# Binding the toxin-binding domain of an Xre/MbcA/ParS-like antitoxin

A surface that mixes tryptophan rings with glutamine amides and exposed backbone sets a binder two tasks: covering the nonpolar parts while leaving the polar groups with hydrogen-bond partners. That was the problem posed by this site on an antitoxin Xre/MbcA/ParS-like toxin-binding domain-containing protein from Pseudomonadota. All structures and effects on binding here were computed, so they are plausible estimates rather than measurements.

Target sequence: MAASFLSTAFDGDGRIAVDAVTDQLHLTRKELAVAAGLSRDAVSKRDRLHAAATQKRLRDVVEIVNHVLPWAGSVQQAFAWYRSQPLPSFGDVTAEDLVKSGRAEDVKTYLDRIGSGGYA

Starting 64-residue minibinder: MSTLEDKIEVLAQFKKSVAEAKEKFEEYKAEGKPAKKAKNKLLFLIQSYPGMYRYIEKEIEERL

The predicted pose of the binder on its target:
């Protein structure tokens, strides 16, 4: 698992391999776009997909899902957490809400705290 | 393709993950091993139930 999701999420140019991500998460491109706060065109059209802002959003999603994966049991479970788990430390918004608000680093910091054993 | 059936399967797999984490935690306790990591994983999974159900709820609501 460790070498499969994160390493396969990037192509040879270091960009997000959208089809690899959607295949593993069992998503459409539209659904991935919604989860990242992007238009469908941003994940479908090459010029839009290569834009730095688009790649940043996709990287944030992939990195958060990968960070949850050791806790979640599968990448699909990790994505369900990302999309739908309310986070009381943030007023019951989800990780997805935080990413869409430009606060992906707050999610990663929260997950680092959990990983260091501060959970309970 | 993400469907209602796929999301229900994610919940079924999640429940298995909870059972496995519980078994690992109980195993470490019974053997007298340090169990803090196993306990923390079990707690994370238990606390993630709302997200797993909301993931399915959203799919059902969108079908209406």
């Amino acid at each position: 698992m460790a070498a499969s999701f994160l390493s396969t999420a990037f192509d040879g140019d270091g960009r997000i391999a959208v089809d690899a991500v959607t295949d593993q998460l069992h998503l459409t491109r539209k659904e991935l776009a919604v989860a990242a706060g992007l238009s469908r065109d941003a994940v479908s059209k090459r010029d839009r997909l290569h834009a730095a802002a688009t790649q940043k959003r996709l990287r944030d999603v992939v990195e958060i899902v990968n960070h949850v994966l050791p806790w979640a049991g599968s990448v699909q479970q990790a994505f369900a957490w990302y999309r739908s788990q309310p986070l009381p430390s943030f007023g019951d918004v989800t990780a997805e809400d935080l990413v869409k608000s430009g606060r992906a680093e707050d999610v990663k910091t929260y997950l680092d705290r959990i990983g260091s054993g501060g959970y309970a | 393709m993400s469907t209602l059936e796929d999301k229900i399967e994610v919940l079924a797999q999640f429940k298995k993950s909870v059972a496995e984490a519980k078994e690992k935690f109980e195993e470490y306790k019974a053997e007298g091993k340090p169990a803090k990591k196993a306990k923390n994983k079990l707690l994370f999974l238990i606390q993630s139930y709302p997200g797993m159900y909301r993931y399915i709820e959203k799919e059902i609501e969108e079908r209406l």

The binder's first helix lay against target Gln76 and Gln77, and its second ran past target Trp71, Trp81 and Gln85. Each mutant was made from, and compared with, the reference, meaning the best design up to that point.

## 1. Q47D and M52L

The takeaway for Q47D with M52L was that predicted binding improved, making this mutant the reference. In the second helix, Asp47 kept glutamine's backbone hydrogen bond to target Gln85 and added packing and a hydrogen bond with target Tyr119. Leu52 only grazed target Ala80, whereas methionine had covered Gln77, Ala80 and Trp81. The tyrosine contact may have outweighed that loss, though neither swap was tested alone.

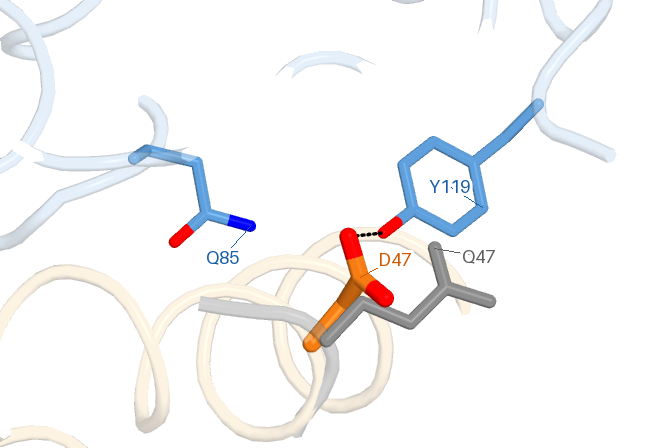
Q47D beside target Gln85 and Tyr119, with the old side chain gray, the new one orange and target residues blue. Here and below, any dashes link polar atoms that lie close in one sampled model; a bond that most other predictions lack is treated as absent in the text.

## 2. D6T

Carrying D6T, the binder formed a predicted interaction that roughly matched the reference's. Threonine in the first helix rested against target His26, which aspartate had only brushed. The added contact brought no clear benefit, and the swap was not kept.

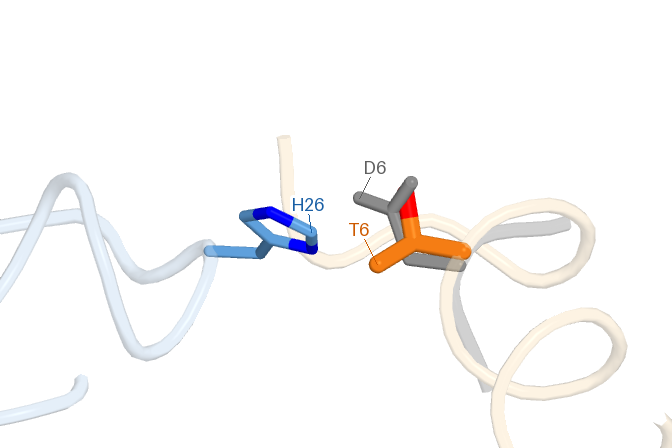
D6T beside target His26.

## 3. D6E, Q13R and K41E

Introducing D6E, Q13R and K41E sharply decreased predicted affinity, and the binder could not be placed reliably. Binder Gln13 had hydrogen-bonded to target Ser74, while binder Lys41 had lain against target Trp71 and bonded to the Pro70 backbone. Glutamate cannot donate a hydrogen bond to a carbonyl, one possible cause among several.

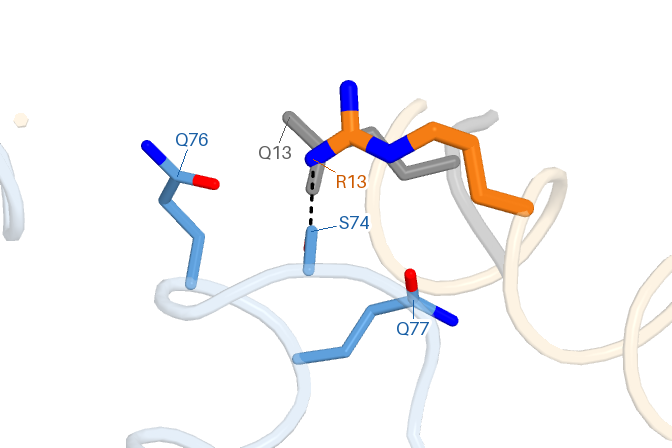
Q13R beside target Ser74, Gln76 and Gln77.

## 4. Q13H and L45K

For Q13H with L45K, modelled binding deteriorated greatly. His13 lost glutamine's bond to target Ser74. Lys45 exchanged leucine's nonpolar contact with target Ala72 for hydrogen bonds to the Trp71 and Ala72 backbone. These apparently could not offset the losses, which included bonds made by binder Ser17 and Lys41.

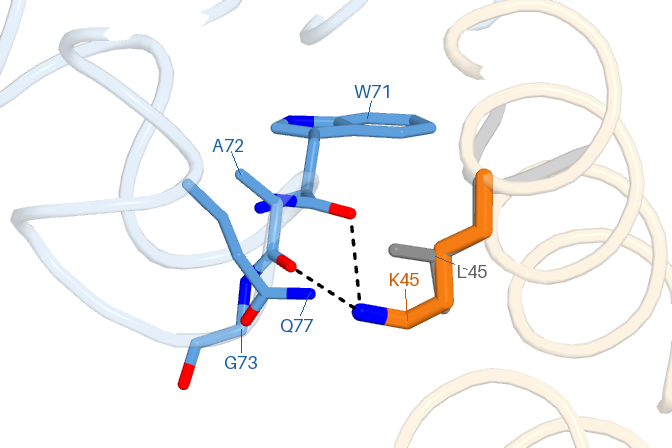
L45K beside target Trp71, Ala72, Gly73 and Gln77.

## 5. N40D

With N40D, the binder was predicted to interact more strongly than the reference, and it took over that role. Asparagine in the second helix had touched target Trp71. Aspartate kept that contact, reached Gly118 and Tyr119, and hydrogen-bonded to the Tyr119 backbone. A carboxylate is a strong acceptor for a backbone NH, which probably explained the gain.

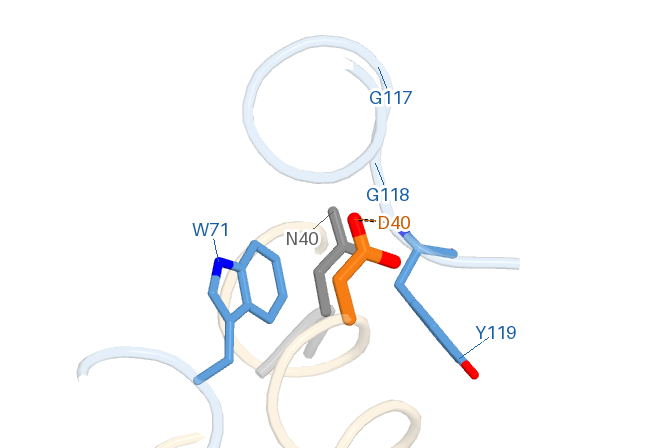
N40D beside target Trp71, Gly117, Gly118 and Tyr119.

## 6. Q13G

Introducing Q13G decreased the expected affinity. Glutamine's bond to target Ser74 and its packing against Gln77 gave way to a backbone hydrogen bond with Gln77. Losing the side chain seemed costly in this background, and glycine may also have loosened the helix.

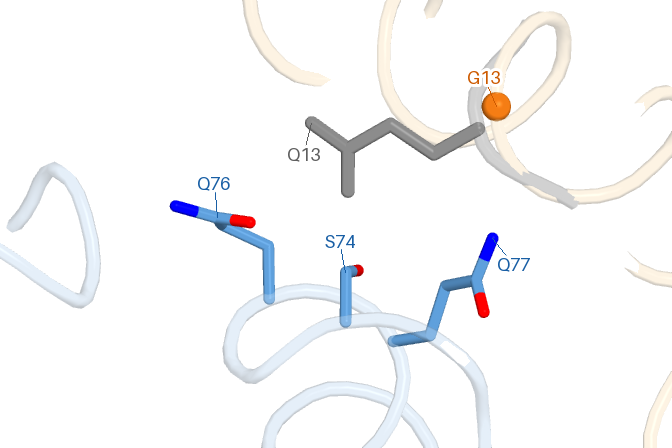
Q13G beside target Ser74, Gln76 and Gln77.

## 7. I8F, V10T and Q13G

The result for I8F, V10T and Q13G was a steep fall in predicted binding. Gly13 again lacked the bond to target Ser74, while Thr10 retained valine's contacts with target Gln76 and Gln77. Binder position 8 had no lasting target contact before or after, so the contacts did not fully explain a loss this large.

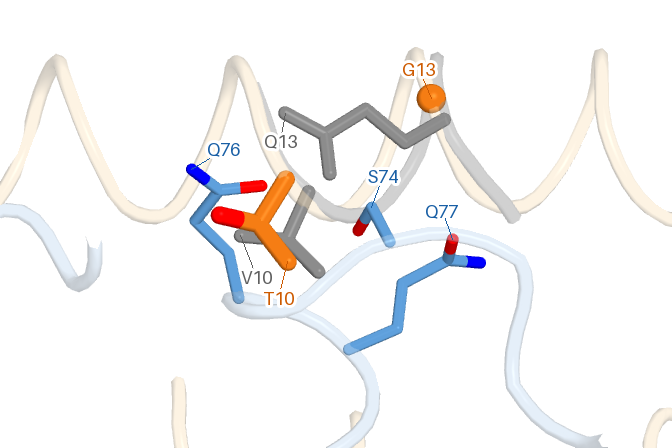
V10T and Q13G beside target Ser74, Gln76 and Gln77.

## 8. S48T and Y55L

Carrying S48T and Y55L, the binder had a far weaker computed interaction and no dependable placement. Binder Tyr55 had spread over target Phe79, Ala80 and Arg83, and binder Ser48 had skimmed target Trp81 and Gln85. Losing the broad ring or adding a branch at position 48 could have spoiled the fit.

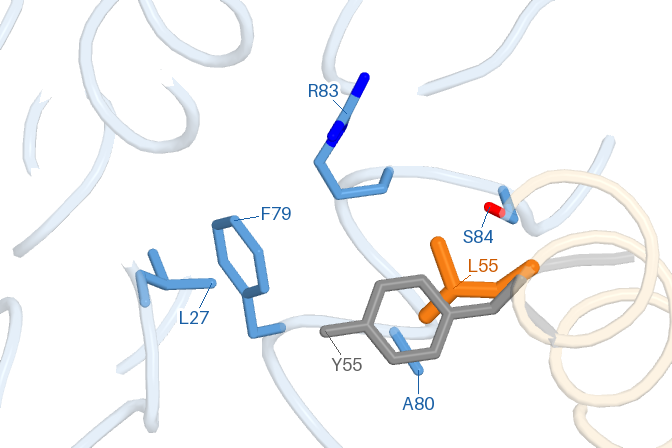
Y55L, laid onto the reference pose, beside target Leu27, Phe79, Ala80, Arg83 and Ser84.

## 9. D47E and K58W

Introducing D47E and K58W greatly lowered predicted affinity. Glu47 kept the backbone bond to target Gln85 but lost hold of Tyr119, suggesting that side-chain length mattered as well as charge. Trp58 removed a positive charge near target Arg83 but scarcely met that residue, and it may have shared the blame.

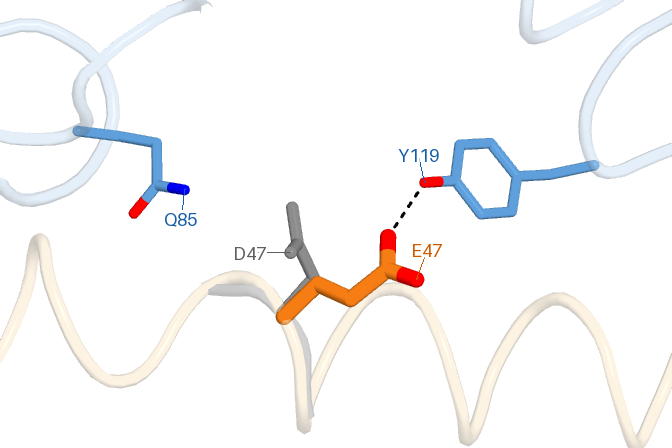
D47E beside target Gln85 and Tyr119.

## 10. T3S and S48L

For T3S with S48L, predicted binding deteriorated severely, leaving the bound arrangement uncertain. Binder Thr3, in a loop, had only brushed target Glu31, and binder Ser48 had sat lightly against target Trp81 and Gln85. Crowding by the larger leucine seemed the likelier cause, although it was not isolated.

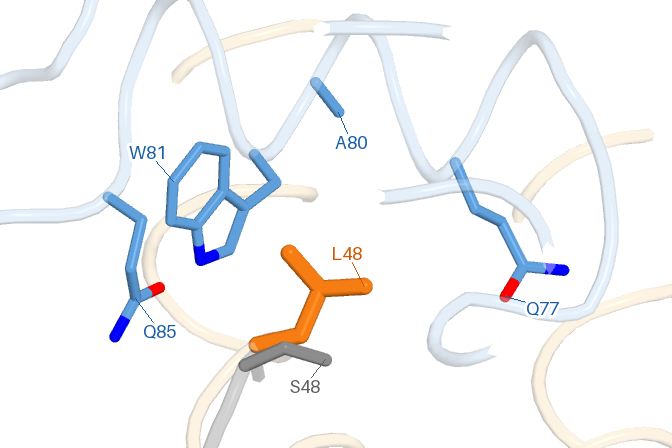
S48L beside target Gln77, Ala80, Trp81 and Gln85.

## 11. K7L and F14V

With K7L and F14V, the modelled interaction was weaker than the reference's. Leu7 could not keep lysine's salt bridge to target Glu31, though Val14 met target Gln77 more fully than phenylalanine had. In the second helix, binder Leu45 lost target Ala72 and binder Tyr55 traded target Phe79 for Ser84, suggesting a wider shift.

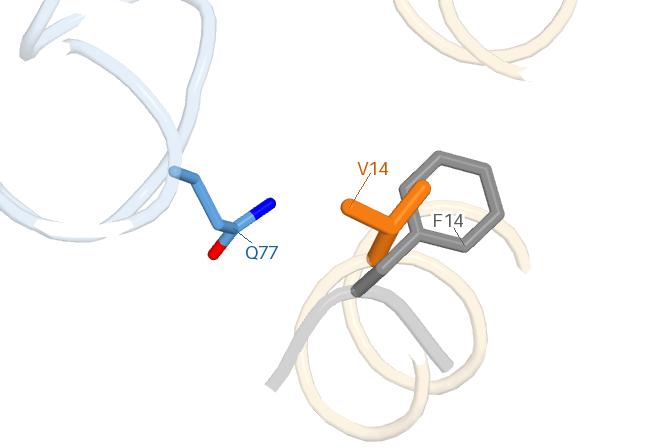
F14V beside target Gln77.

## 12. K39F

Introducing K39F decreased predicted affinity. Neither lysine nor phenylalanine at this second-helix position touched the target consistently, so the contacts offered no explanation.

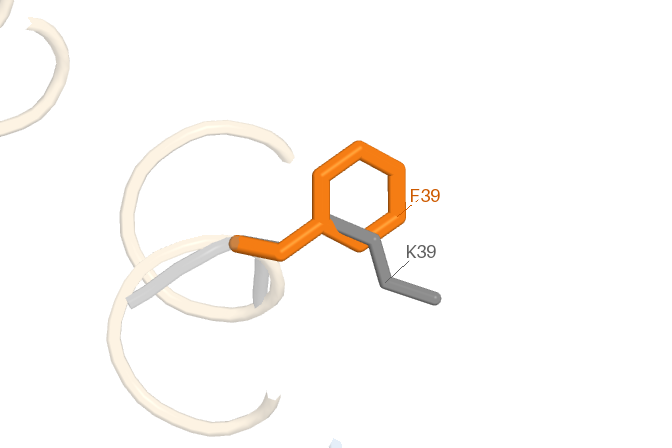
K39F, with no target residue near enough to draw.

## 13. R54Q

The takeaway for R54Q was a large drop in computed binding. Arginine in the second helix had leaned against target Pro86, whereas glutamine found no regular partner. The longer side chain may have supported this edge of the interface, though the lost contact looked modest for such an effect.

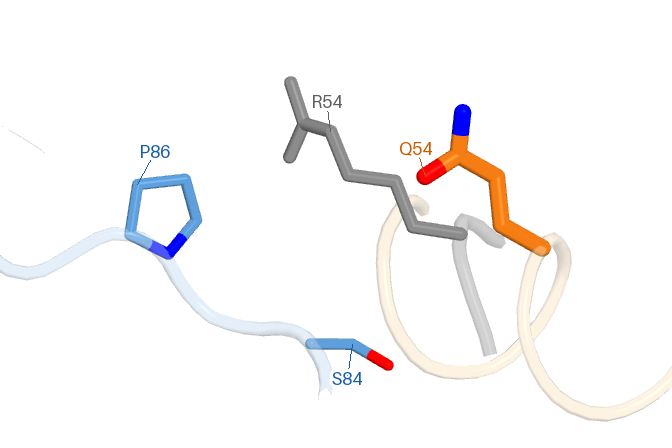
R54Q beside target Ser84 and Pro86.

## 14. D40N, L45Q and Y55K

Carrying D40N, L45Q and Y55K, the binder was predicted to bind far more weakly, with no trustworthy pose. D40N undid an earlier gain. The other swaps put polar side chains where leucine had covered target Ala72 and tyrosine had covered target Phe79, Ala80 and Arg83, plausibly sacrificing nonpolar packing.

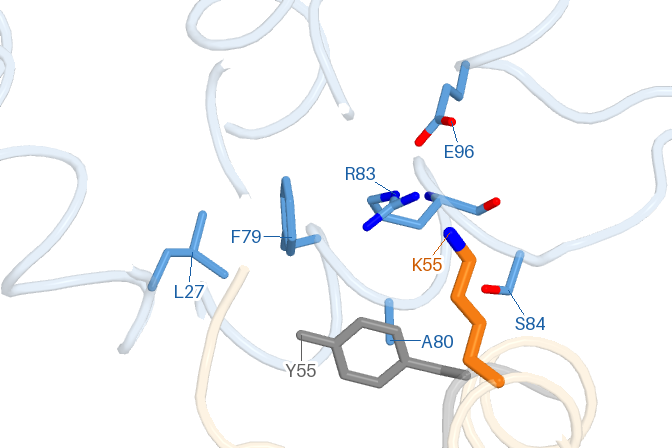
Y55K, laid onto the reference pose, near target Phe79, Ala80, Arg83 and Ser84.

## 15. F44V, S48N and R54P

Introducing F44V, S48N and R54P cut expected affinity drastically, and no reliable complex emerged. Binder Phe44 had nestled among target Val68, Trp71, Trp81, Ile114 and Tyr119, a pocket that valine would probably underfill. Asn48 also added bulk near target Trp81, while Pro54 replaced the arginine touching target Pro86 and risked distorting the helix.

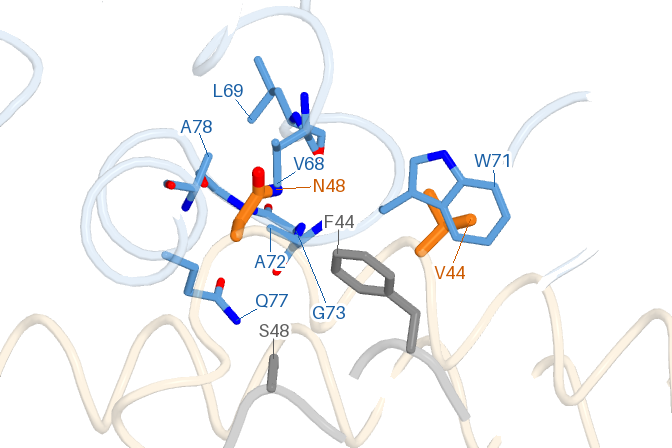
F44V and S48N, laid onto the reference pose, near target Val68, Trp71, Ala72 and Gln77.

## 16. K36S and F44R

For K36S with F44R, modelled binding deteriorated sharply and the binder's placement became uncertain. Binder Lys36 had only skirted target Gly117 and Gly118. Suspicion therefore fell mainly on Arg44, which would bring a charge into the hydrophobic pocket.

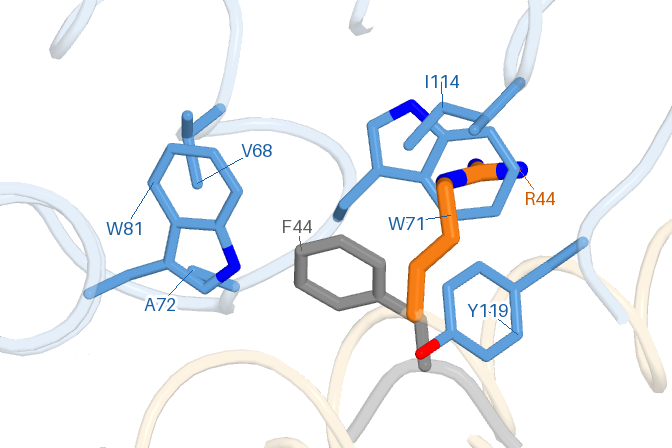
F44R, laid onto the reference pose, among target Val68, Trp71, Ala72, Trp81, Ile114 and Tyr119.

## 17. V10T, Y28A and P50K

Carrying V10T, Y28A and P50K, the binder formed a stronger predicted interaction and became the reference. Thr10 kept target Gln77 but let go of Gln76, and neither Ala28 nor Lys50 held a target contact. Elsewhere, binder Phe14 settled against target Gln77, and binder Leu52 gained packing with target Ala80 and a backbone bond to Ser84, while backbone bonds to target Gln85 disappeared. Removing proline may have let the second helix reseat, but no single swap could be credited.

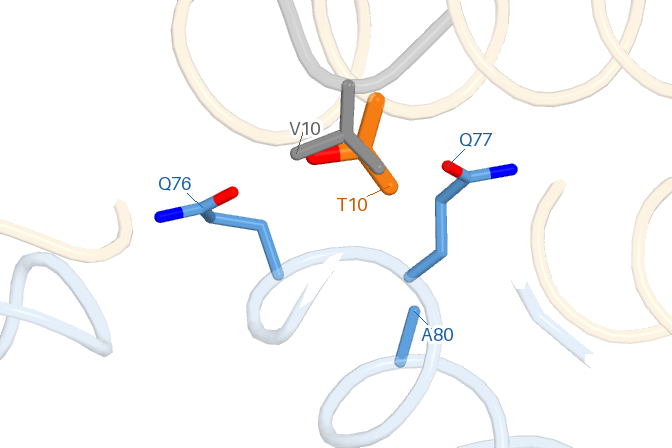
V10T beside target Gln76, Gln77 and Ala80.

## 18. L43T and F44I

Introducing L43T and F44I greatly decreased computed affinity, leaving no credible bound pose. Binder Leu43 had rested on target Tyr119, next to binder Phe44 in its pocket. Isoleucine is hydrophobic but lacks a flat ring, so shape may have mattered, as may the smaller, more polar threonine.

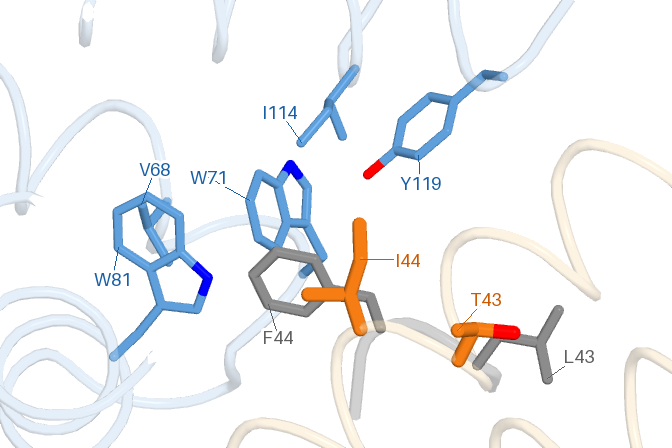
F44I and L43T among target Val68, Trp71, Trp81, Ile114 and Tyr119.

## 19. T10I and Q13G

For T10I with Q13G, predicted binding held about steady, and the reference stayed. Ile10 reached target Gln76 as well as Gln77, while Gly13 gave up target Ser74 and made a backbone bond to Gln77. Since Q13G alone had hurt earlier, the extra packing or the changed background may have compensated.

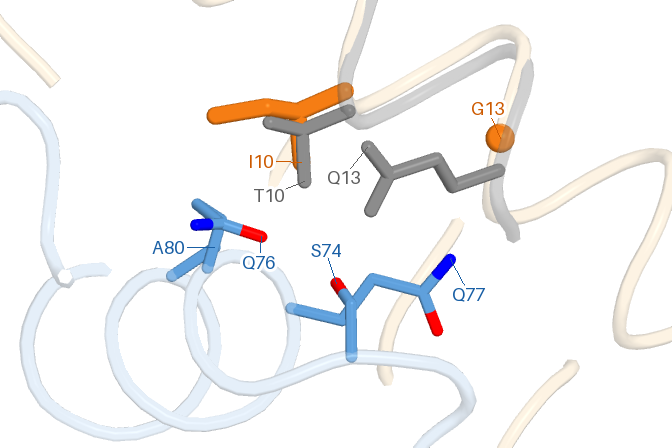
T10I and Q13G beside target Ser74, Gln76, Gln77 and Ala80.

## The resulting design and the target's preferences

Mutant 17 was the best overall, carrying V10T, Y28A, N40D, Q47D, P50K and M52L. Its predicted binding was far better than the starting design's, and its interface was modelled with confidence.

Final sequence: MSTLEDKIETLAQFKKSVAEAKEKFEEAKAEGKPAKKAKDKLLFLIDSYKGLYRYIEKEIEERL

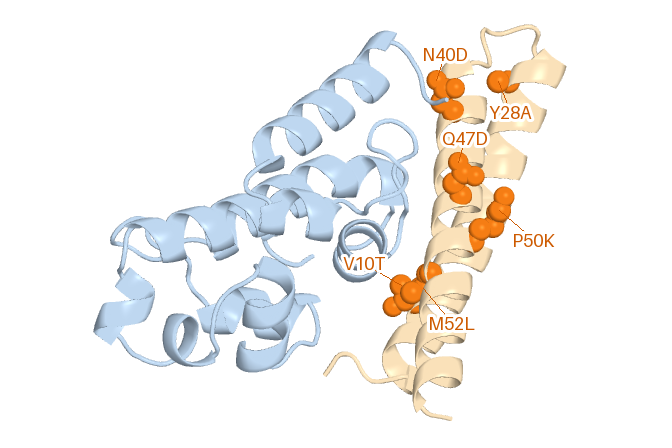
The whole final complex, with the target pale blue, the binder pale orange and side chains that differ from the start as orange spheres.

The predictions favored phenylalanine at binder position 44, in the pocket lined by target Trp71 and Trp81, flanked by aspartates at 40 and 47 that hydrogen-bonded to target Tyr119. Of these, only Asp40 was supported by an isolated swap. Around this core, the best binder kept leucines at 43 and 45, a small serine at 48, arginine at 54 and tyrosine at 55. Binder Lys41 and Gln13 supplied hydrogen bonds to the target's Pro70 backbone and Ser74, although Gln13 was dispensable in one combination.

The predictions disfavored R54Q and K39F individually. They also went against every mutant that replaced binder Phe44, enlarged Ser48, lengthened Asp47, made Leu45 polar or removed the Tyr55 ring, so those changes looked best avoided, though each came with other swaps.